A binder to this PqqD family protein has to cover a chemically mixed surface. Its strands place nonpolar side chains among charged and hydroxyl-bearing ones, and the adjoining helices set a greasy patch beside aspartates. The problem for an antibody Fv is to bury the carbon without stranding the polar groups.

Target sequence: MPGAEAVTWRKTGDEAVILNLETSEYYSANETGTFIWEQLNAGRKAGRIAAALAEEYGIPSEQAQRDTQAFLADLARLKIIGPEALK

Starting Fv: VH: EVQLVQSGAEVKKPGASVKVSCKASGYTSDFYFMHWVRQAPGQGLEWIGGIFPYFAFTYYRRKFQGRVTMTADTSTSTVYMELSSLRSEDTAVYYCARIDFLALEFRHALAYWGQGTLVTVSS VL: DVQVTQSPSSLSASVGDRVTITCRSSQSVDPPFNRIGLSWYLHKPGKAPQLLIYDASKRASGVPDRFSGSGSGTDFTLTISSLQPEDFATYYCLQGRGFPLTFGQGTKVEIK

Co-folded model of the target and the binder:
């Protein structure tokens, strides 16, 4: 779960800008990354997010799982989320 | 297309303050980052800091912390940079540069620049 | 802080020459979703800086085809394929992946 005190964000059409208050850096997420980000902020786990991604964009389950895990790993590397969100 | 128009040149004495304005016209939104960059005579471009009004967020380069304040008036699409305790080395041309995150073409670079404001600090 | 070093500091060239300017950052600028990639600007005295290249290799609208950018990670290049008289200026790269933003120190291109 992202830290509420450490991160704030706004959706800009189908993309989002995410500000990490701890590092004072911001990032722009593309359409699919924004979808994953919104699912994560709704409290969903990686498997549910991947399933939702596959359904929303009509992509194979295995690809959706890989894309979800890669995006979450990037968020963890950038200290936007904790490592527990990867599970 | 957005245009950035800055306030006019200023002559100040050491120890004074200057407040430079940067007004956006043409295209306006509430979701932008306004950067401030200066160039002293014979020097390169130097980033001062910026303001993201939507997030109520400012970031100042350490060199300017304590002397710079950036504010925004979103109703007039205007951002202000105030630099206090002026020294002769603060003589420079000050530029605003804007990133609009709702402007798809240029949201990843400093495409929109003001014309610059010369601030001269002399006794 | 990310440090950015340009090379060379200055150069002289003739009209028609191919000019190459390099920019090296102290940290990789490859994250998949940063808001500002490595960008290049042209600056002439008395004028605002002008965006030439964004995201390392994309030419800004209205910029002539003779300007191109390349590179990834830590090493980036701006190339002017055939230098024109209007190209004398100081060129800057900018790292915008993290605060503070950092410009390279600039490369002054002088036309012989």
């Amino acid at each position: 779960m992202p830290g509420a005190e450490a991160v704030t964000w706004r959706k800009t059409g189908d993309e989002a800008v995410i500000l990490n208050l701890e590092t004072s850096e911001y990032y722009s997420a593309n359409e699919t990354g924004t979808f994953i980000w919104e699912q994560l902020n709704a409290g969903r786990k990686a498997g549910r997010i991947a399933a939702a991604l596959a359904e929303e964009y009509g992509i194979p389950s295995e690809q959706a799982q890989r894309d979800t895990q890669a995006f979450l790993a990037d968020l963890a590397r950038l200290k936007i989320i904790g490592p527990e969100a990867l599970k | 297309e957005v245009q950035l128009v800055q306030s006019g040149a200023e002559v100040k004495k050491p120890g004074a303050s200057v407040k430079v304005s940067c007004k956006a016209s043409g295209y306006t939104s509430d979701f932008y980052f306004m950067h401030w960059v200066r160039q002293a005579p014979g020097q390169g471009l130097e980033w001062i800091g910026g303001i993201f009004p939507y997030f109520a967020f400012t970031y100042y380069r350490r060199k300017f912390q304590g002397r710079v304040t950036m504010t925004a008036d979103t109703s007039t699409s205007t951002v202000y940079m105030e630099l206090s305790s002026l020294r002769s080395e603060d003589t420079a041309v000050y530029y605003c540069a804007r990133i609009d995150f709702l402007a798809l073409e240029f949201r990843h670079a400093l495409a929109y620049w003001g014309q610059g404001t010369l601030v001269t600090v002399s006794s | 802080d990310v440090q950015v070093t340009q090379s060379p500091s200055s150069l002289s060239a003739s009209v028609g020459d191919r000019v190459t300017i390099t920019c090296r950052s102290s940290q990789s600028v490859d994250p998949p979703f940063n808001r500002i990639g490595l960008s290049w600007y042209l600056h002439k005295p008395g004028k605002a800086p002008q965006l030439l290249i964004y995201d390392a290799s994309k030419r800004a609208s209205g910029v002539p085809d003779r300007f191109s950018g390349s590179g990834s990670g830590t090493d980036f290049t701006l190339t002017i394929s055939s230098l024109q008289p209007e190209d004398f200026a100081t060129y800057y790269c900018l790292q915008g992946r993290g605060f503070p933003l950092t410009f390279g120190q600039g490369t002054k291109v002088e036309i012989k």

All structures and binding effects here come from computation, not measurement. Numbering runs sequentially along each chain. Binder residues are marked heavy-chain or light-chain, and unmarked contact partners belong to the target. Each round modifies the template, the best design so far, and is judged against it.

Round 1 changes heavy-chain arginine 107 to serine and light-chain phenylalanine 33 to arginine. Think of the pair as a large downgrade to predicted binding. In the template, the arginine lies against Glu15, and the phenylalanine covers Ala29, Phe71, Asp74, Leu75 and Leu78. The variant cannot be placed reliably. A charge on that mostly nonpolar patch is plausibly costly, but either substitution could be responsible.

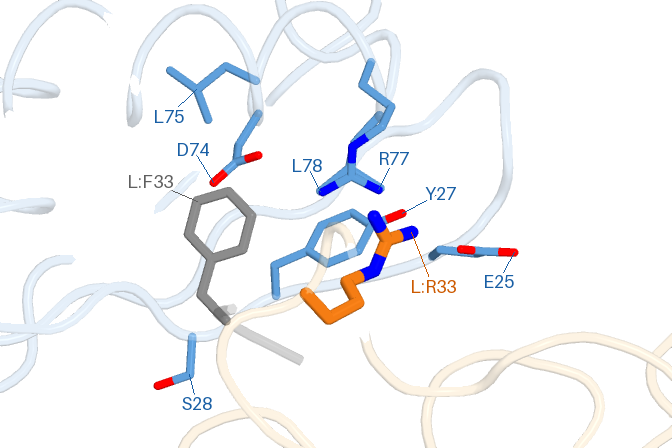
Light-chain phenylalanine 33 (old side chain, gray) to arginine (new, orange) is overlaid on the template's pose, with target residues including Asp74, Leu75 and Leu78 in blue. Only one of the repeated predictions is pictured each time, with dashes for its possible hydrogen bonds; the text follows the consensus of the predictions, so the two can differ.

Round 2 changes heavy-chain phenylalanine 31 and light-chain phenylalanine 99, both to tyrosine. For this variant, binding is expected to deteriorate sharply. The first ring originally meets Arg10, Thr12 and Val17, the second Ser24 and Tyr26. An added hydroxyl may be hard to bury, though without a trustworthy model neither site can be blamed.

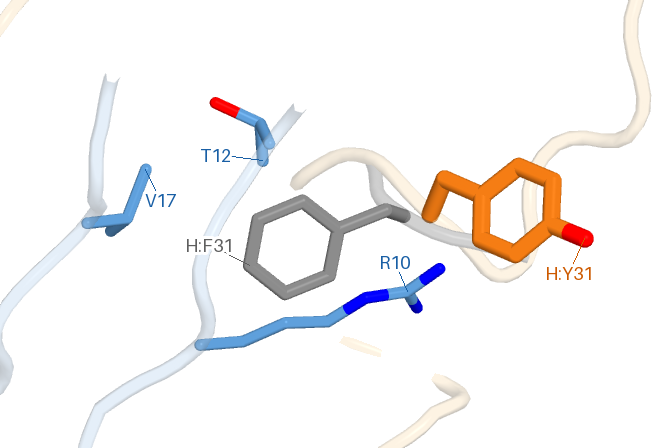
Heavy-chain phenylalanine 31 to tyrosine is overlaid on the template's pose near target Arg10, Thr12 and Val17.

In round 3, the heavy-chain phenylalanine 101 to serine variant shows greatly reduced predicted binding. The ring rests on Val17 and Tyr26, and serine is probably too small and polar to replace it. The variant's own contacts are uncertain.

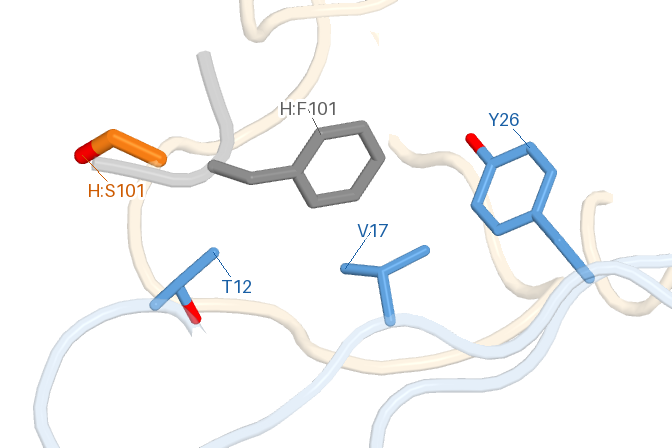
Heavy-chain phenylalanine 101 to serine is overlaid on the template's pose near target Val17 and Tyr26.

Round 4 changes light-chain asparagine 34 to phenylalanine. Think of it as an upgrade to predicted binding. Asparagine only grazes Ser28, whereas the ring reaches Tyr27, Ala29, Phe71 and Leu78, likely burying nonpolar surface between strand and helix. Neighbouring light-chain Phe33 leaves Ala29 and Leu75, gaining Thr32, Asp67 and a backbone hydrogen bond with Asn30. The variant becomes the template.

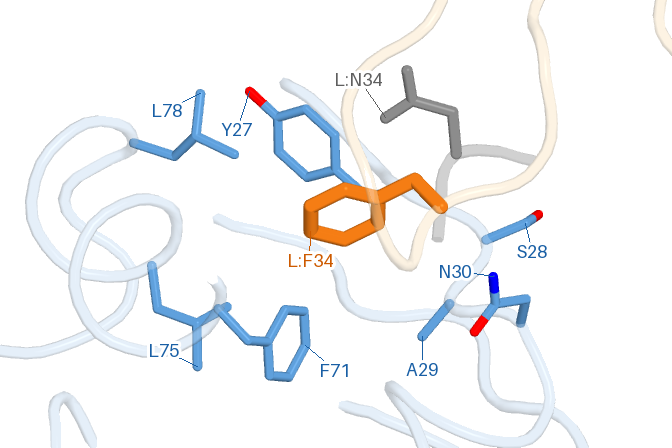
Light-chain asparagine 34 to phenylalanine is shown in superposition beside target Tyr27, Ala29, Phe71 and Leu78.

Round 5 changes heavy-chain phenylalanine 31 to tryptophan, and modelled binding persists about unchanged. The larger ring keeps Arg10 and Val17 and trades Thr12 for Thr8 and Trp9, while heavy-chain Asp30 loses its salt bridge to Arg10. Gains and losses may cancel, and the template stands.

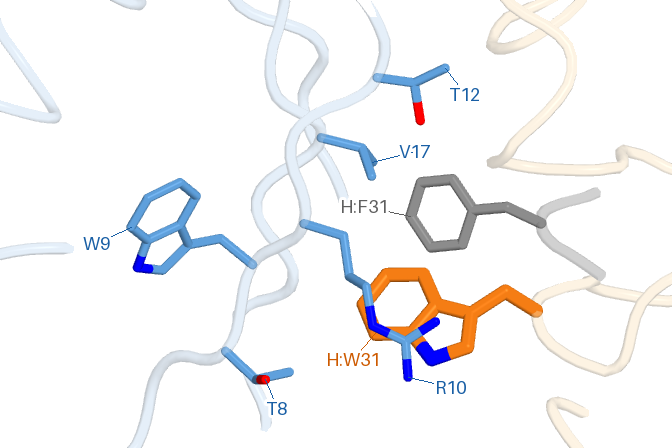
Heavy-chain phenylalanine 31 to tryptophan appears with target Thr8, Trp9, Arg10 and Val17.

In round 6, the heavy-chain phenylalanine 55 to tyrosine variant shows essentially unchanged computed binding. The ring stays on Thr8 and exchanges Trp9 and Leu19 for Leu21. Its hydroxyl finds no hydrogen bond on the target, so it seems to add little, and it is not kept.

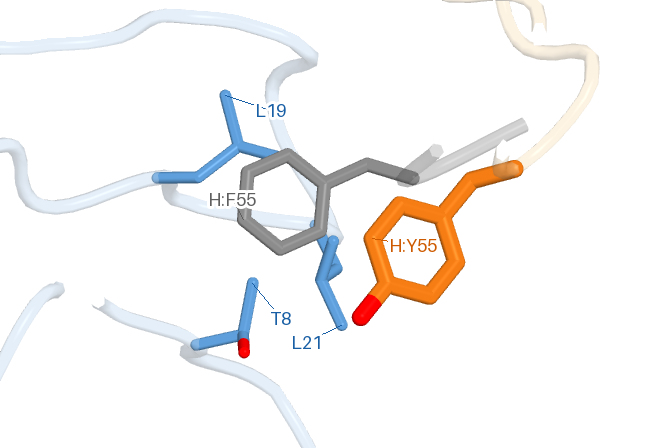
Heavy-chain phenylalanine 55 to tyrosine is shown in superposition beside target Thr8, Leu19 and Leu21.

Round 7 changes light-chain phenylalanine 34 to tryptophan. Think of this as neutral for predicted binding. Tryptophan retains the old partners, adds Ile18, Ser28 and Leu75, and hydrogen-bonds to Asp74. Phenylalanine apparently captures most of what this patch offers, and it stays.

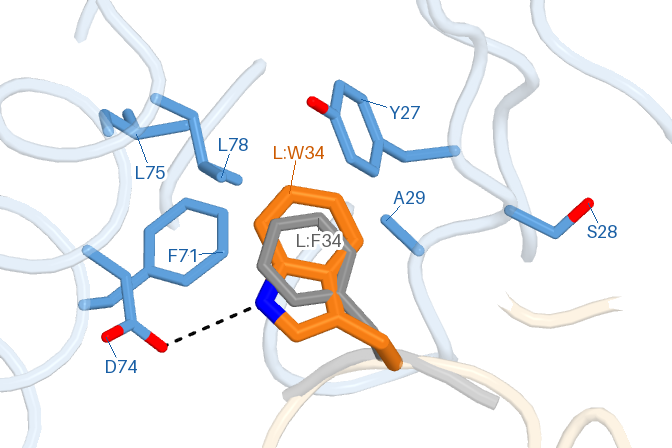
Light-chain phenylalanine 34 to tryptophan appears among target Tyr27, Phe71, Asp74 and Leu78.

For round 8, light-chain phenylalanine 33 to methionine, binding is expected to hold level. Both residues touch Thr32, Gly33, Asp67 and Phe71 and make the backbone bond with Asn30, and methionine also reaches Ile36. A flexible nonpolar chain seems to serve as well as a ring. The template is unchanged.

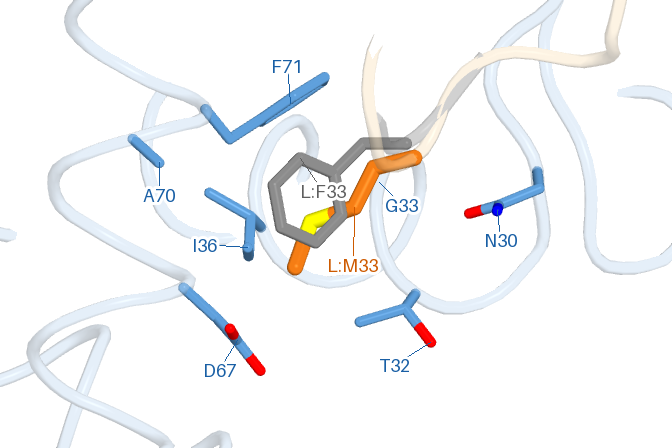
Light-chain phenylalanine 33 to methionine appears with target Asn30, Thr32, Ile36 and Phe71.

In round 9, the heavy-chain phenylalanine 101 to leucine variant shows improved predicted binding. Leucine sits on the same Val17 and Tyr26, but its surroundings shift: heavy-chain Phe31 and Phe52 gain Leu19, the former giving up Thr12 and Val17. Together with serine, this suggests a site that needs nonpolar bulk but accommodates a compact branch better than a ring. Leucine is carried forward.

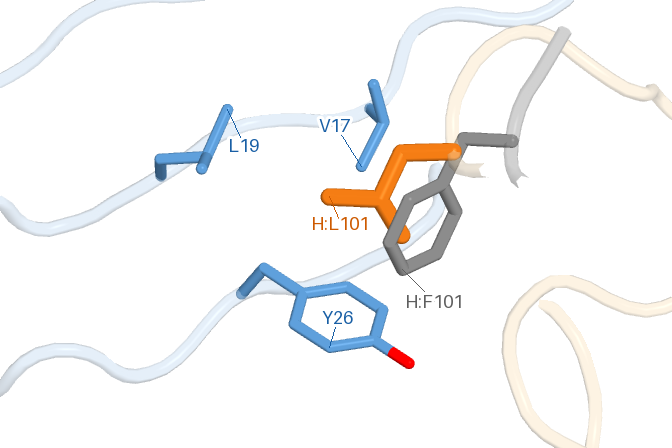
Heavy-chain phenylalanine 101 to leucine is shown in superposition beside target Val17, Leu19 and Tyr26.

Round 10 changes heavy-chain phenylalanine 52 to methionine. Think of it as a neutral substitution for modelled binding. Either side chain leans on Leu19, which probably asks only for hydrophobic cover. Heavy-chain Arg107 rearranges its polar contacts with no evident net benefit, and the template keeps phenylalanine.

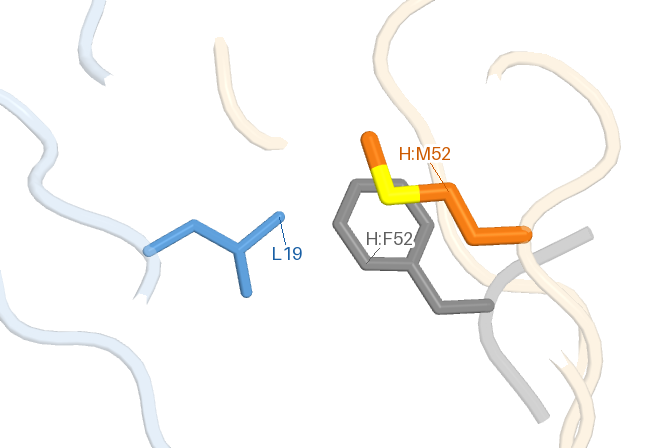
Heavy-chain phenylalanine 52 to methionine appears next to target Leu19.

Round 11 changes light-chain proline 31 to serine and light-chain glycine 96 to asparagine. For this variant, binding is predicted to improve. Serine, like proline, only brushes Asp74 in this model. Asparagine hydrogen-bonds to Tyr26 where glycine had no lasting contact, and the light-chain Pro32 backbone gains a bond to Asn30. The new side-chain bond, a freer loop or both may help. Both substitutions enter the template.

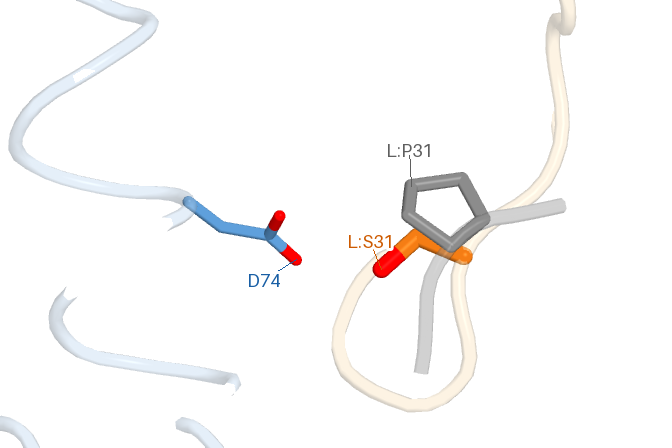
Light-chain proline 31 to serine appears near target Asp74.

In round 12, the heavy-chain histidine 108 to glycine variant shows about the same predicted binding. Packing against Tyr26 and a hydrogen bond to Ser28 disappear. Heavy-chain His35, however, now bonds to Tyr26, and heavy-chain Arg107 forms a salt bridge with Glu15, which may compensate. Histidine remains in the template.

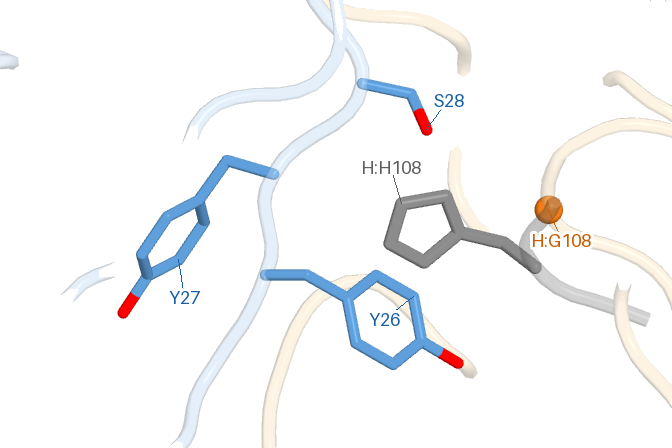
Heavy-chain histidine 108 to glycine appears with target Tyr26, Tyr27 and Ser28.

Round 13 changes heavy-chain phenylalanine 55 to glutamine. Think of it as a downgrade to computed binding. The ring covers Thr8, Leu19 and Leu21, while glutamine hydrogen-bonds to Thr8 and packs only against Leu21. The amide's bond may not repay the lost nonpolar contact, and the substitution is dropped.

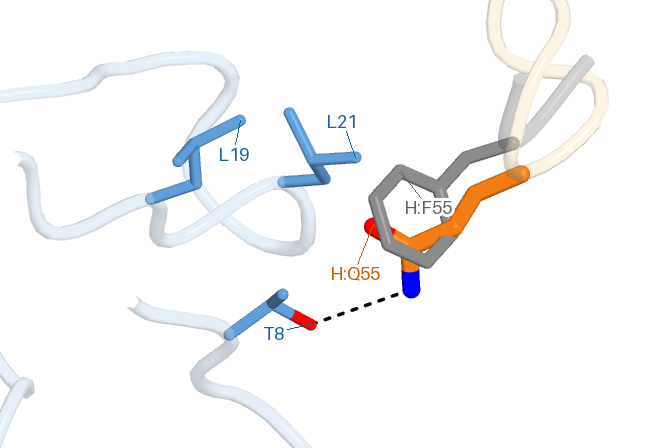
Heavy-chain phenylalanine 55 to glutamine appears with target Thr8, Leu19 and Leu21.

For round 14, heavy-chain phenylalanine 55 to lysine, binding is expected to improve. Lysine also gives up Leu19 but packs against both Thr8 and Leu21, perhaps using its methylenes while its charge stays solvated. Heavy-chain Phe33 picks up Leu19 and heavy-chain Tyr54 bonds to Arg10, but both also do so with glutamine, so the contacts explain the gain only partly. Lysine joins the template.

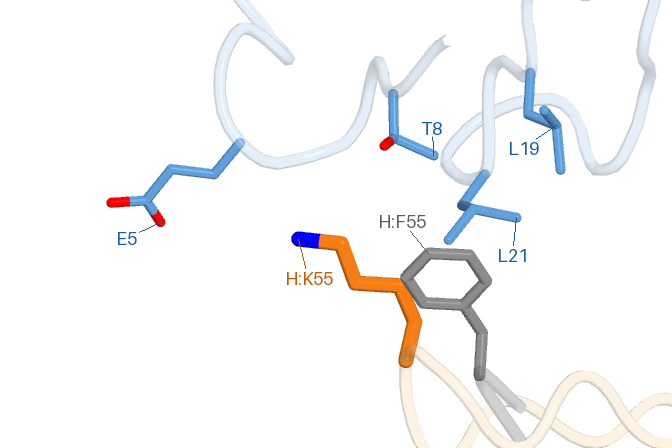
Heavy-chain phenylalanine 55 to lysine appears with target Glu5, Thr8, Leu19 and Leu21.

In round 15, heavy-chain phenylalanine 31 to tyrosine, now alone, shows greatly reduced predicted binding. The ring keeps Arg10 but leaves Leu19, forming hydrogen bonds to Thr8 and the Trp9 backbone. A bond that the template now has between light-chain Ser31 and Asp74 is also lost. Since tryptophan is tolerated on an earlier template, the hydroxyl is a likelier cause than size. Phenylalanine stays.

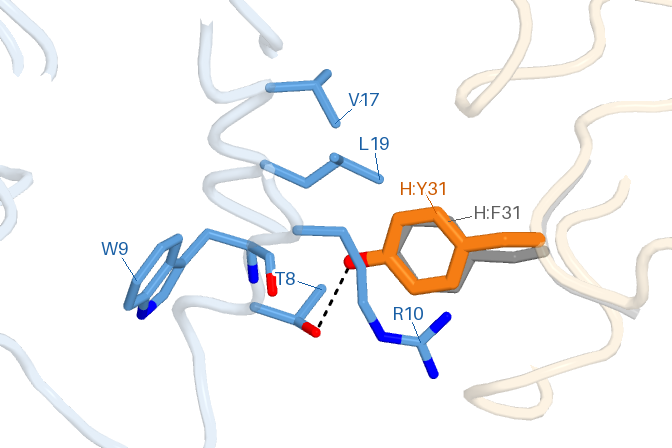
Heavy-chain phenylalanine 31 to tyrosine appears with target Thr8, Trp9, Arg10 and Leu19.

Round 16 changes light-chain valine 29 to isoleucine and light-chain arginine 35 to leucine. Think of the pair as a major downgrade to predicted binding. Leucine preserves the backbone bond with Ser28 but cannot replace arginine's salt bridge to Glu15. That loss is the plausible cause, as neither valine nor isoleucine steadily touches the target, though an effect of isoleucine on loop shape cannot be excluded. Neither substitution is kept.

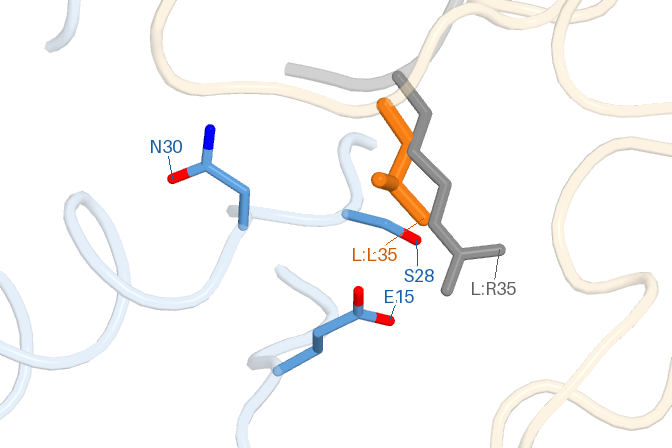
Light-chain arginine 35 to leucine appears with target Glu15, Ser28 and Asn30.

For round 17, heavy-chain arginine 107 to histidine, modelled binding deteriorates steeply. Arginine hydrogen-bonds to Thr12 and the Glu15 backbone, and its own backbone bonds to Tyr26. Histidine keeps Val17 and bonds to Ser28 instead, probably lacking the reach to sustain the old network. The template is retained.

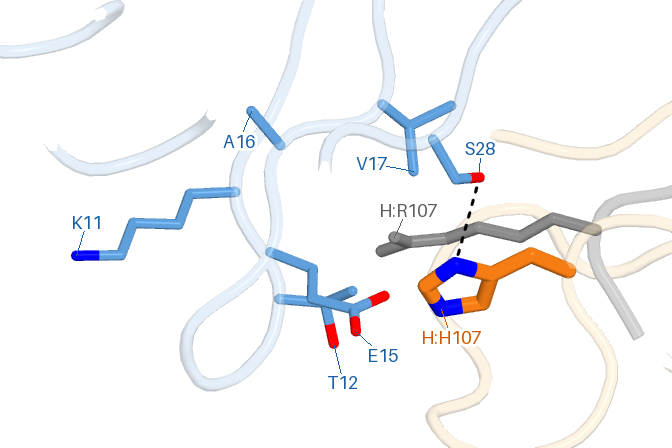
Heavy-chain arginine 107 to histidine appears with target Thr12, Glu15, Val17 and Ser28.

The best design overall is the round 14 variant, predicted to bind far better than the start. It carries heavy-chain Lys55 and Leu101 with light-chain Ser31, Phe34 and Asn96.

Final Fv: VH: EVQLVQSGAEVKKPGASVKVSCKASGYTSDFYFMHWVRQAPGQGLEWIGGIFPYKAFTYYRRKFQGRVTMTADTSTSTVYMELSSLRSEDTAVYYCARIDLLALEFRHALAYWGQGTLVTVSS VL: DVQVTQSPSSLSASVGDRVTITCRSSQSVDSPFFRIGLSWYLHKPGKAPQLLIYDASKRASGVPDRFSGSGSGTDFTLTISSLQPEDFATYYCLQNRGFPLTFGQGTKVEIK

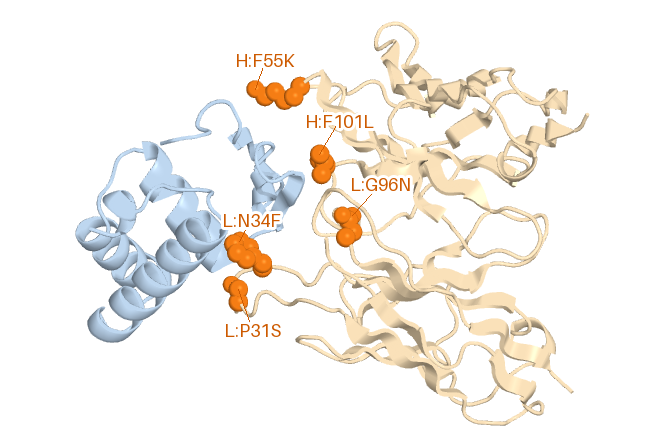
The whole final complex has the target in pale blue, the binder in pale orange and side chains that differ from the start as orange spheres.

On the helical side of this target, the predictions favor substantial nonpolar side chains: phenylalanine or tryptophan at light-chain 34, against Tyr27, Phe71 and Leu78, and phenylalanine or methionine at light-chain 33. Over the strands, they favor leucine at heavy-chain 101 on Tyr26, an aromatic without a hydroxyl at heavy-chain 31, and hydrophobic cover for Leu19 at heavy-chain 52. Beside Thr8 and Leu21, lysine is preferred at heavy-chain 55.

For the polar groups, the predictions favor arginine at heavy-chain 107 and, on the evidence of paired substitutions, light-chain Arg35 facing Glu15 and light-chain Ser31 and Asn96 facing Asp74 and Tyr26. They argue against serine at heavy-chain 101, tyrosine at heavy-chain 31, glutamine at heavy-chain 55 and histidine at heavy-chain 107. Larger rings and extra hydrogen bonds do not by themselves improve predicted binding here.